# Reading a nanobody interface through its side chains

The target was a DNA-binding NarL/FixJ family response regulator from Hansschlegelia, possibly just one domain of it.

Target sequence: MRVLILEDQAIVGLEVEAIVRARLPGATVTLAATIREGRDVARGTVDLALLDIDVADGKTYELASDLDRAGARVIFVSGSTRADTPQGLTHLAFISKPFSHFEIVRAIEEACAEAPRARRTEDL

Starting nanobody (VHH): QVQLQESGGGLVQAGGSLRLSCTTSGLTSSTLFISWFRQAPGEEREFVGAIFLSYDRTDYADSVKGRFTISRDNAKNTFYLQMNSLKTEDTAVYYCAAFGESDDIAGYLIYYWGQGTQVTVSS

In silico complex, binder last:
Amino acid sequence: MRVLILEDQAIVGLEVEAIVRARLPGATVTLAATIREGRDVARGTVDLALLDIDVADGKTYELASDLDRAGARVIFVSGSTRADTPQGLTHLAFISKPFSHFEIVRAIEEACAEAPRARRTEDL
Amino acid sequence: QVQLQESGGGLVQAGGSLRLSCTTSGLTSSTLFISWFRQAPGEEREFVGAIFLSYDRTDYADSVKGRFTISRDNAKNTFYLQMNSLKTEDTAVYYCAAFGESDDIAGYLIYYWGQGTQVTVSS
Repeated sequence: MRVLILEDQAIVGLEVEAIVRARLPGATVTLAATIREGRDVARGTVDLALLDIDVADGKTYELASDLDRAGARVIFVSGSTRADTPQGLTHLAFISKPFSHFEIVRAIEEACAEAPRARRTEDL
Repeated sequence: QVQLQESGGGLVQAGGSLRLSCTTSGLTSSTLFISWFRQAPGEEREFVGAIFLSYDRTDYADSVKGRFTISRDNAKNTFYLQMNSLKTEDTAVYYCAAFGESDDIAGYLIYYWGQGTQVTVSS
């Protein structure tokens, strides 16, 4: 399983990485600090993405939409309000900062366990 | 319970080197990483670097990358921060911390903090 974490605050990114690796010990985890870096990772396969909304080079909404369409499970982890979420992305999981470990673990478990995921190129 | 105690702080001239120690007890498989932070007077606490306990991964703040190195001695339950090419801007109280599951609240991750050690870099 390939996991993208997009967070421009280094210590927050490490905390999320630690939680992901503890819950998904076989995962390949990539940290990105910018949308540009996140898009570079997204050129490959991404199964799960945990995205801050506001980072140094803008908002991650378009990247989230692209990842969702490509079949990745996308979770927002943000200090922004979910009320600002674009209409097409309101189905995505949203975790408010500051977050508990429990909230992150539960979101990962729900994203990974809800349905056997076929690649989105073979959509329903 | 996880406990941490820093030592090795002191006064050093700019360009010099210093090694801090973080002696730990009570680390478990639920401890995810050991990190170093620093705080200068009037400033917020700043991330310096971390070492993950379950796999060989370290990370550093940009301001110290290439100058500071974290290492561990499993036999002594001790983590080190080797600080080279010190600058006056590195003057701070340095804290080591463990990030892991709380002994008191199952399923919660918290930081366990040491008491800190003062590093002063003179010009």

The site was mainly helical, covering the target's A10 to R23 and its H101. The binder's F33, F37, F47 and F52 lay over a nonpolar patch formed by target A10, I11, L14 and A18, while the CDR3 loop reached target E15, I19 and H101. Positions are numbered sequentially along each chain, not by an antibody scheme.

All structures and binding outcomes here were computed by a prediction model, not measured. Each mutant was built from, and compared with, the best design so far, called the baseline.

## 1. G to Q at position 107

Adding G to Q at position 107 made essentially no difference to predicted binding. The glycine, in CDR3, had formed a backbone hydrogen bond to target H101. Glutamine lost that bond and rested against target F102, while binder F99 lost touch with target A18. The gains and losses may have cancelled, and the edit was not kept.

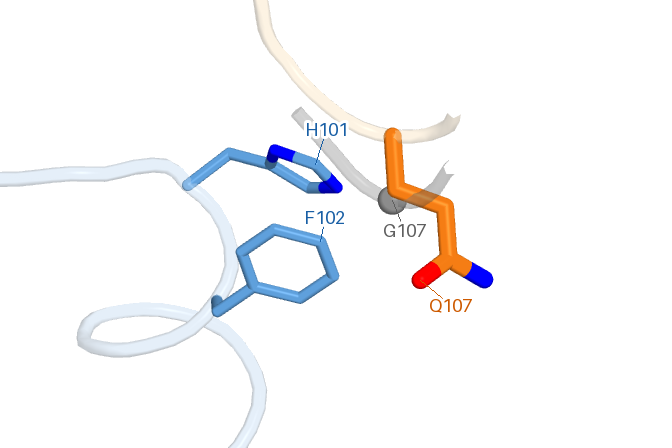
G to Q at position 107 beside target H101 and F102, with the old side chain gray, the new one orange and target residues blue. These views use one predicted model apiece and draw its polar contacts as dashes; the text follows the consensus of the predictions, so the two can differ.

## 2. F to S at position 99, E to D at 101, L to I at 109

The effect of F to S at position 99, E to D at 101 and L to I at 109 was a large reduction in predicted binding. Binder F99 had covered target E15 and A18, binder L109 had met target I19 and H101, and binder E101 had no steady partner. The mutant could not be placed reliably on the target. Losing the ring at 99 was a plausible cause, but the edits were not separated. All were dropped.

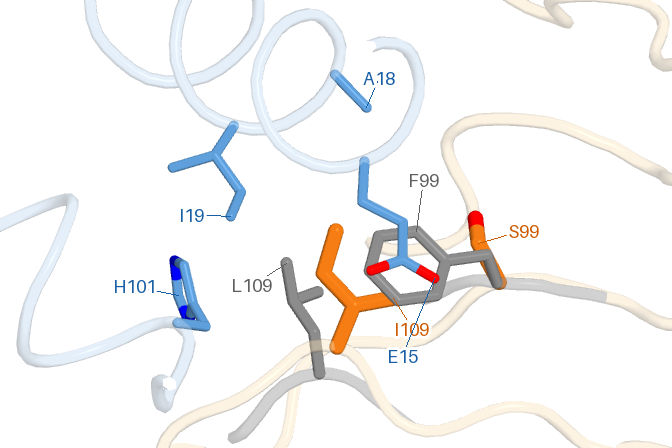
F to S at 99 and L to I at 109, overlaid on the baseline's pose, with target E15, A18, I19 and H101.

## 3. L to Y at position 32

With L to Y at position 32, the binder's predicted affinity rose. This CDR1 leucine had reached only target A18, whereas tyrosine spanned A18 and A22. Alanines one helical turn apart leave a low, nonpolar surface, which a broad ring probably covered better. The mutant became the baseline.

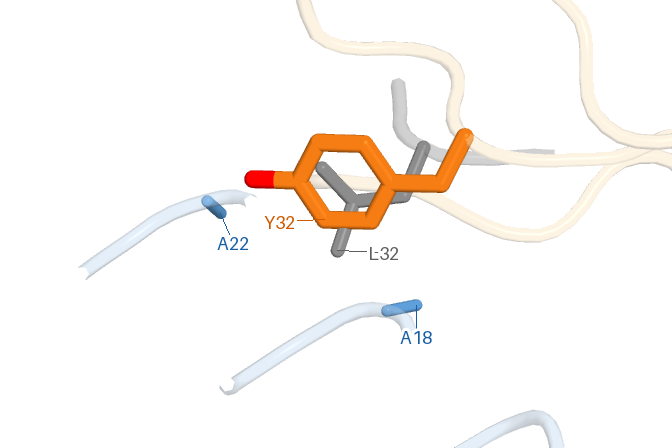
L to Y at position 32, with target A18 and A22.

## 4. Y to L at position 111

Upon changing Y to L at position 111, the modelled complex formed less readily. The CDR3 tyrosine had both leaned against target E15 and hydrogen-bonded to it. Leucine, shorter and unable to make that side-chain bond, only grazed E15. Either loss could have mattered, and tyrosine stayed.

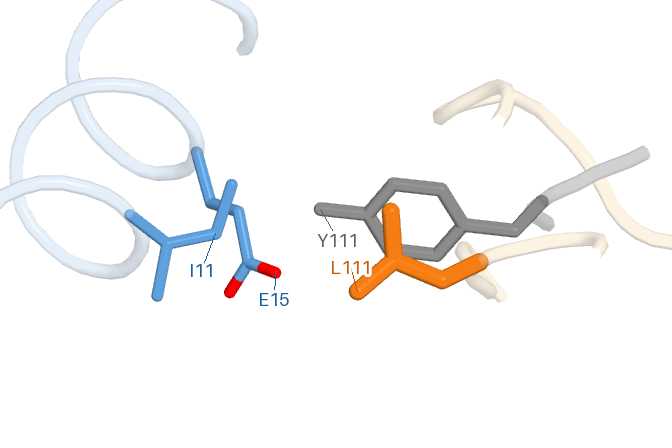
Y to L at position 111, with target I11 and E15.

## 5. F to L at position 99, G to R at 107, Y to R at 111

Adding F to L at position 99, G to R at 107 and Y to R at 111 weakened predicted binding. Binder R111 formed a salt bridge with target E15, and binder E101 gained a hydrogen bond to target H101. However, L99 lost target A18 and scarcely reached E15. R107 kept the backbone bond to H101 but brought positive charge near target R23. The new polar contacts apparently did not repay the lost packing and possible repulsion, so the baseline stood.

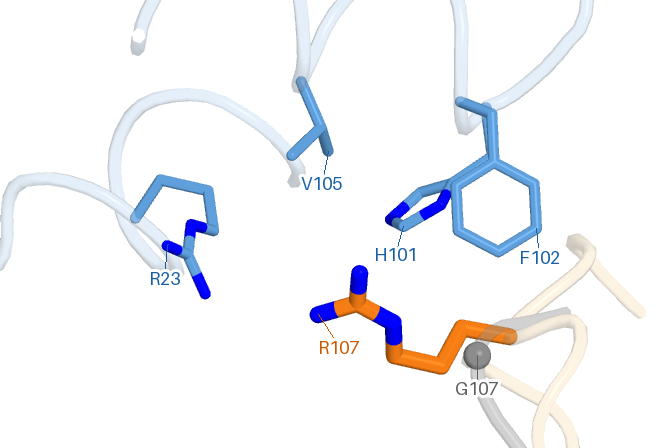
G to R at position 107, with target R23, H101, F102 and V105.

## 6. F to R at position 52

The effect of F to R at position 52 was an improvement in predicted binding. This CDR2 phenylalanine had lain against target L14, E17 and A18. Arginine kept L14 and formed a salt bridge with E17, replacing the one from binder R57. Its hydrocarbon stem and charged tip probably suited a spot where a nonpolar residue adjoined an acid.

Other binder contacts shifted too: D59 gained target A10 and L109 gained A18, while F33 lost A18 and F47 lost L14. The mutant became the baseline, carrying Y32 and R52.

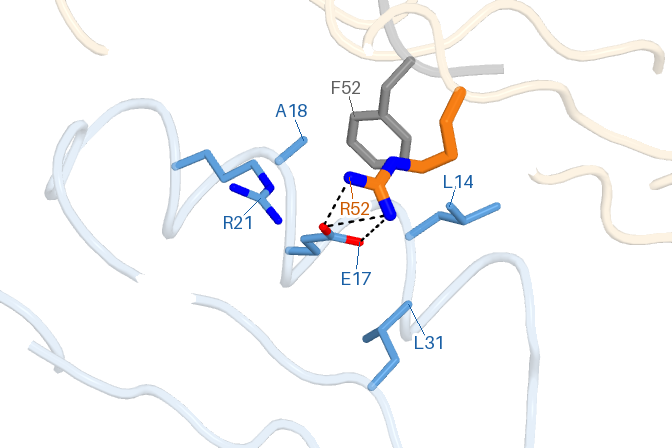
F to R at position 52, with target L14, E17, A18, R21 and L31.

## 7. Y to I at position 32, F to A at 99, L to S at 109

With Y to I at position 32, F to A at 99 and L to S at 109, predicted affinity fell sharply. The old side chains had together covered target E15, A18, I19, A22 and H101. Every replacement was smaller, and no dependable binding arrangement emerged. Too much nonpolar surface had probably gone at once, and the edits were discarded.

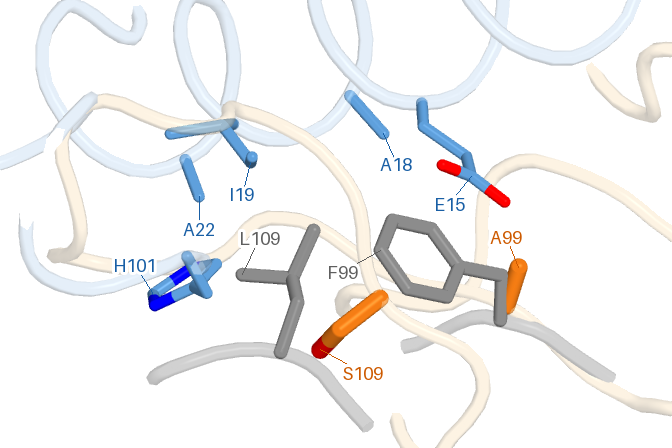
F to A at 99 and L to S at 109, overlaid on the baseline's pose, with target E15, A18, I19, A22 and H101.

## 8. A to W at position 50, E to Y at 101, Y to S at 108

Upon changing A to W at position 50, E to Y at 101 and Y to S at 108, the modelled complex formed far less readily. In the baseline, binder A50 had brushed target L14, binder E101 had brushed A22, and binder Y108 had rested on H101 and F102. The mutant's placement was uncertain. Tryptophan may have crowded the interface, or serine may have removed useful support, but neither was tested alone. Nothing was kept.

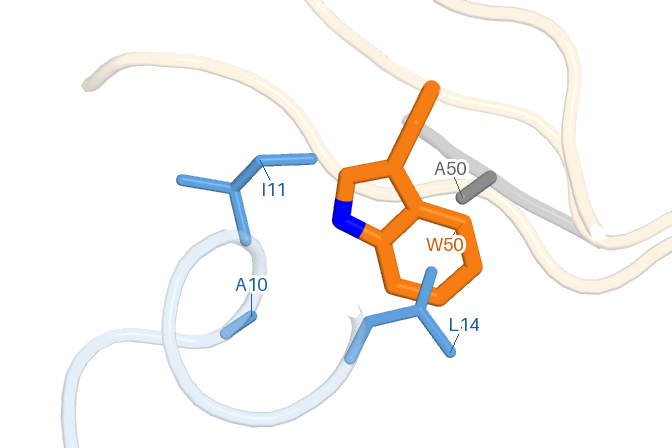
A to W at position 50, with target A10, I11 and L14.

## 9. A to E at position 106

Adding A to E at position 106 left predicted binding about the same. Neither residue made a steady contact with the target, so the new charge in CDR3 presumably had little to act on. The baseline was unchanged.

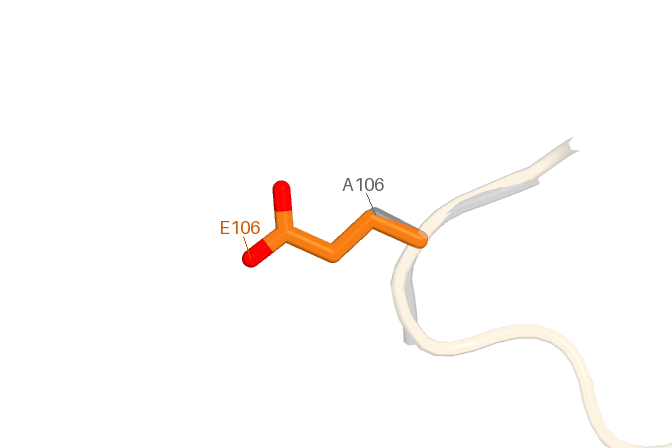
A to E at position 106, with no target residue near enough to be drawn.

## 10. F to Q at position 99

The effect of F to Q at position 99 was a large reduction in predicted binding. The ring had covered target E15 and A18, and with glutamine the model found no trustworthy arrangement of the complex. This single edit showed that the position mattered in itself. Together with the earlier serine, leucine and alanine mutants, it suggested a need for a broad aromatic face. F99 stayed.

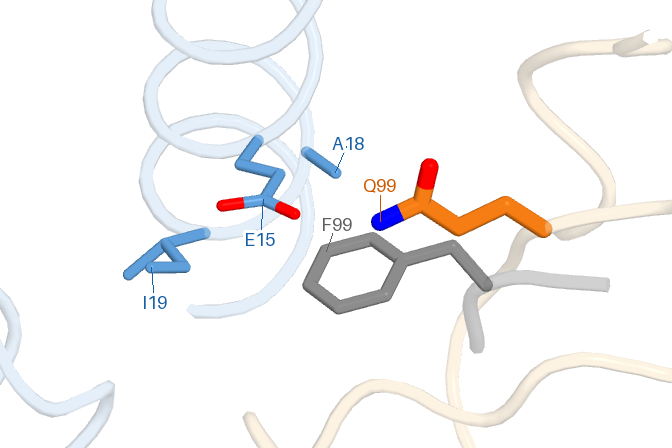
F to Q at position 99, with target E15, A18 and I19.

## 11. Y to S at position 55, A to E at 106, L to F at 109

With Y to S at position 55, A to E at 106 and L to F at 109, predicted affinity rose. Binder Y55 had only skimmed target E17, and neither S55 nor E106 made steady contact. At 109, phenylalanine kept target I19, A22 and H101 and added V105, while giving up A18 and a backbone hydrogen bond to H101.

Elsewhere, binder F47 regained target L14, R52 lay more closely along E17, and F99 reached H101. Binder D59 lost A10, and Y108 lost H101. Better filling by the ring at 109 was an attractive explanation, since E106 alone had been neutral, but its effect was not separated from that of S55. All three edits entered the baseline.

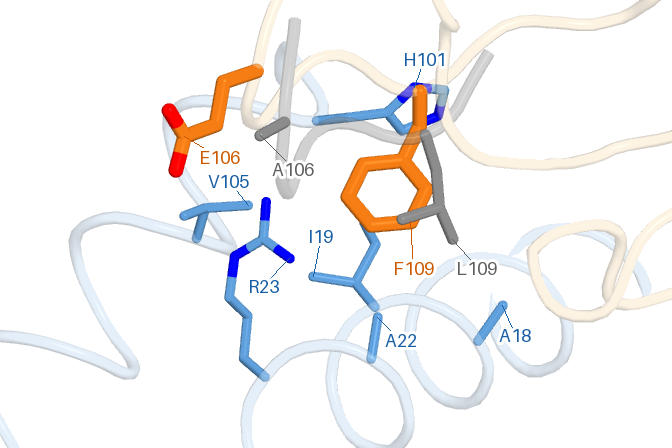
L to F at 109 and A to E at 106, with target A18, I19, A22, R23, H101 and V105.

## 12. S to D at position 54

Upon changing S to D at position 54, the modelled complex formed about as readily. The CDR2 serine had no steady partner, and aspartate only just reached target R21, without forming a salt bridge. Opposite charges that met so loosely seemed to offer little, and the edit was not kept.

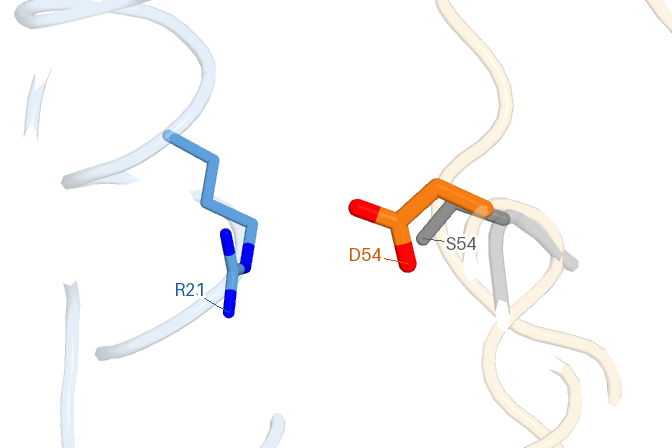
S to D at position 54, with target R21.

## 13. Y to K at position 32, F to H at 109, Y to F at 111

Adding Y to K at position 32, F to H at 109 and Y to F at 111 made predicted binding much weaker. The edits removed the ring over target A18 and A22, put a more polar ring where phenylalanine had met I19 and V105, and deleted the hydroxyl that bonded to E15. The mutant had no reliable placement, and the loss could not be assigned to any one edit. The baseline stood.

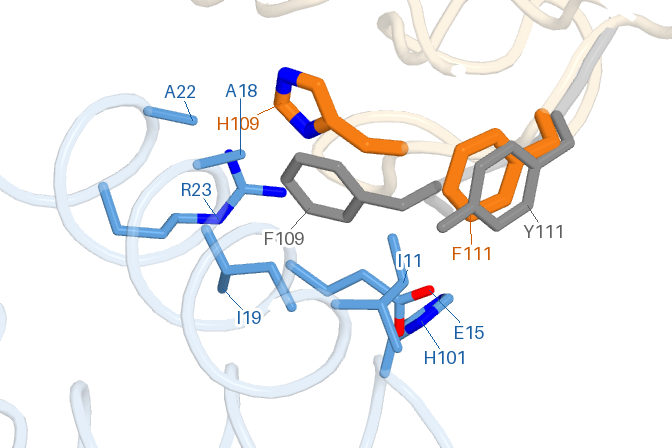
F to H at 109 and Y to F at 111, overlaid on the baseline's pose, with target residues including E15, I19, A22 and H101.

## 14. F to M at position 33

The effect of F to M at position 33 was a reduction in predicted binding. The CDR1 ring had touched target I11, L14, E15 and A18, whereas methionine kept only L14 and E15. Binder R52 also lost L14, although D59 gained it. A slim, flexible chain apparently could not cover this patch as a ring did, even though both were nonpolar. F33 stayed.

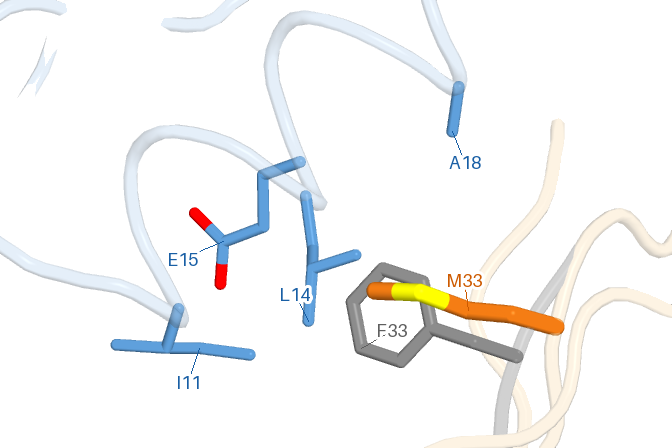
F to M at position 33, with target I11, L14, E15 and A18.

## 15. F to R at position 109

With F to R at position 109, predicted affinity fell steeply. Arginine retained target H101 but lost I19, A22 and V105. The same exchange had helped at position 52, where an acid was within reach. Here the surroundings were largely nonpolar and the charge found no partner, which probably explained the contrast. The edit was dropped.

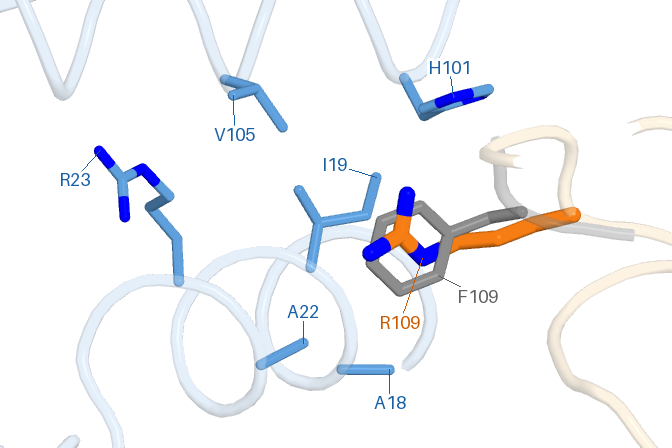
F to R at position 109, with target A18, I19, A22, R23, H101 and V105.

## 16. R to F at position 52, E to D at 101, G to E at 107

Upon changing R to F at position 52, E to D at 101 and G to E at 107, the modelled complex formed far less readily. F52 touched target L14, E17 and A18 but could not keep the salt bridge to E17. Binder E101 had by now paired with target R23, and the shorter aspartate lost that link. Binder E107 paired with R23 instead, but lay near the like charge of target E109.

New contacts from binder D59 to target L14 and from the binder's F109 backbone to H101 did not compensate. The reversal at 52 probably contributed, given mutant 6, though the other edits may have added to the loss. None was kept.

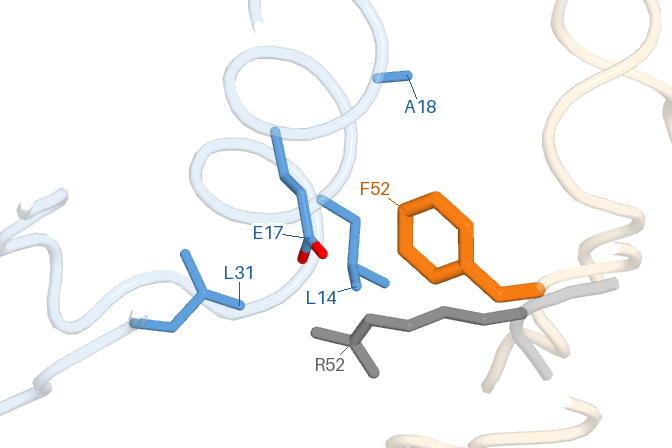
R to F at position 52, with target L14, E17, A18 and L31.

## The best design and what the target wanted

Mutant 11 was the best overall, with a confidently modelled interface and far better predicted binding than the start. It carried L to Y at position 32, F to R at 52, Y to S at 55, A to E at 106 and L to F at 109.

Final sequence: QVQLQESGGGLVQAGGSLRLSCTTSGLTSSTYFISWFRQAPGEEREFVGAIRLSSDRTDYADSVKGRFTISRDNAKNTFYLQMNSLKTEDTAVYYCAAFGESDDIEGYFIYYWGQGTQVTVSS

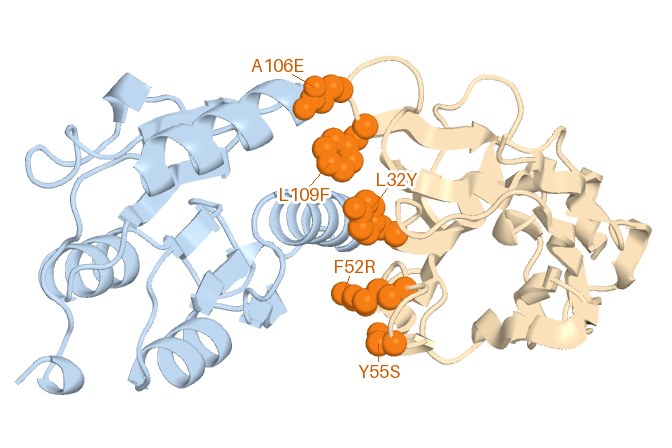
The whole final complex, with the target pale blue, the binder pale orange and side chains that differ from the start as orange spheres.

The predictions favored broad aromatic side chains over the target's helical face: binder Y32 over A18 and A22, F33 across I11 to A18, and F99 over E15 and A18. They also favored a large nonpolar residue at binder position 109, with phenylalanine meeting target I19, A22, H101 and V105 in the best design. Framework F37 and F47 covered the end near target I11, but were never varied.

Polar groups were favored where they had a definite partner, as with binder R52 at target E17 and Y111 at E15. Binder E101 paired with target R23, although its value was never isolated. Added acids at peripheral positions 54 and 106 changed little, as did glutamine at 107.

The changes to avoid, on these predictions, were smaller or polar residues at 99, methionine at 33, leucine at 111 and arginine at 109. Charges at 107 also called for caution, since each sign met a like charge on the target.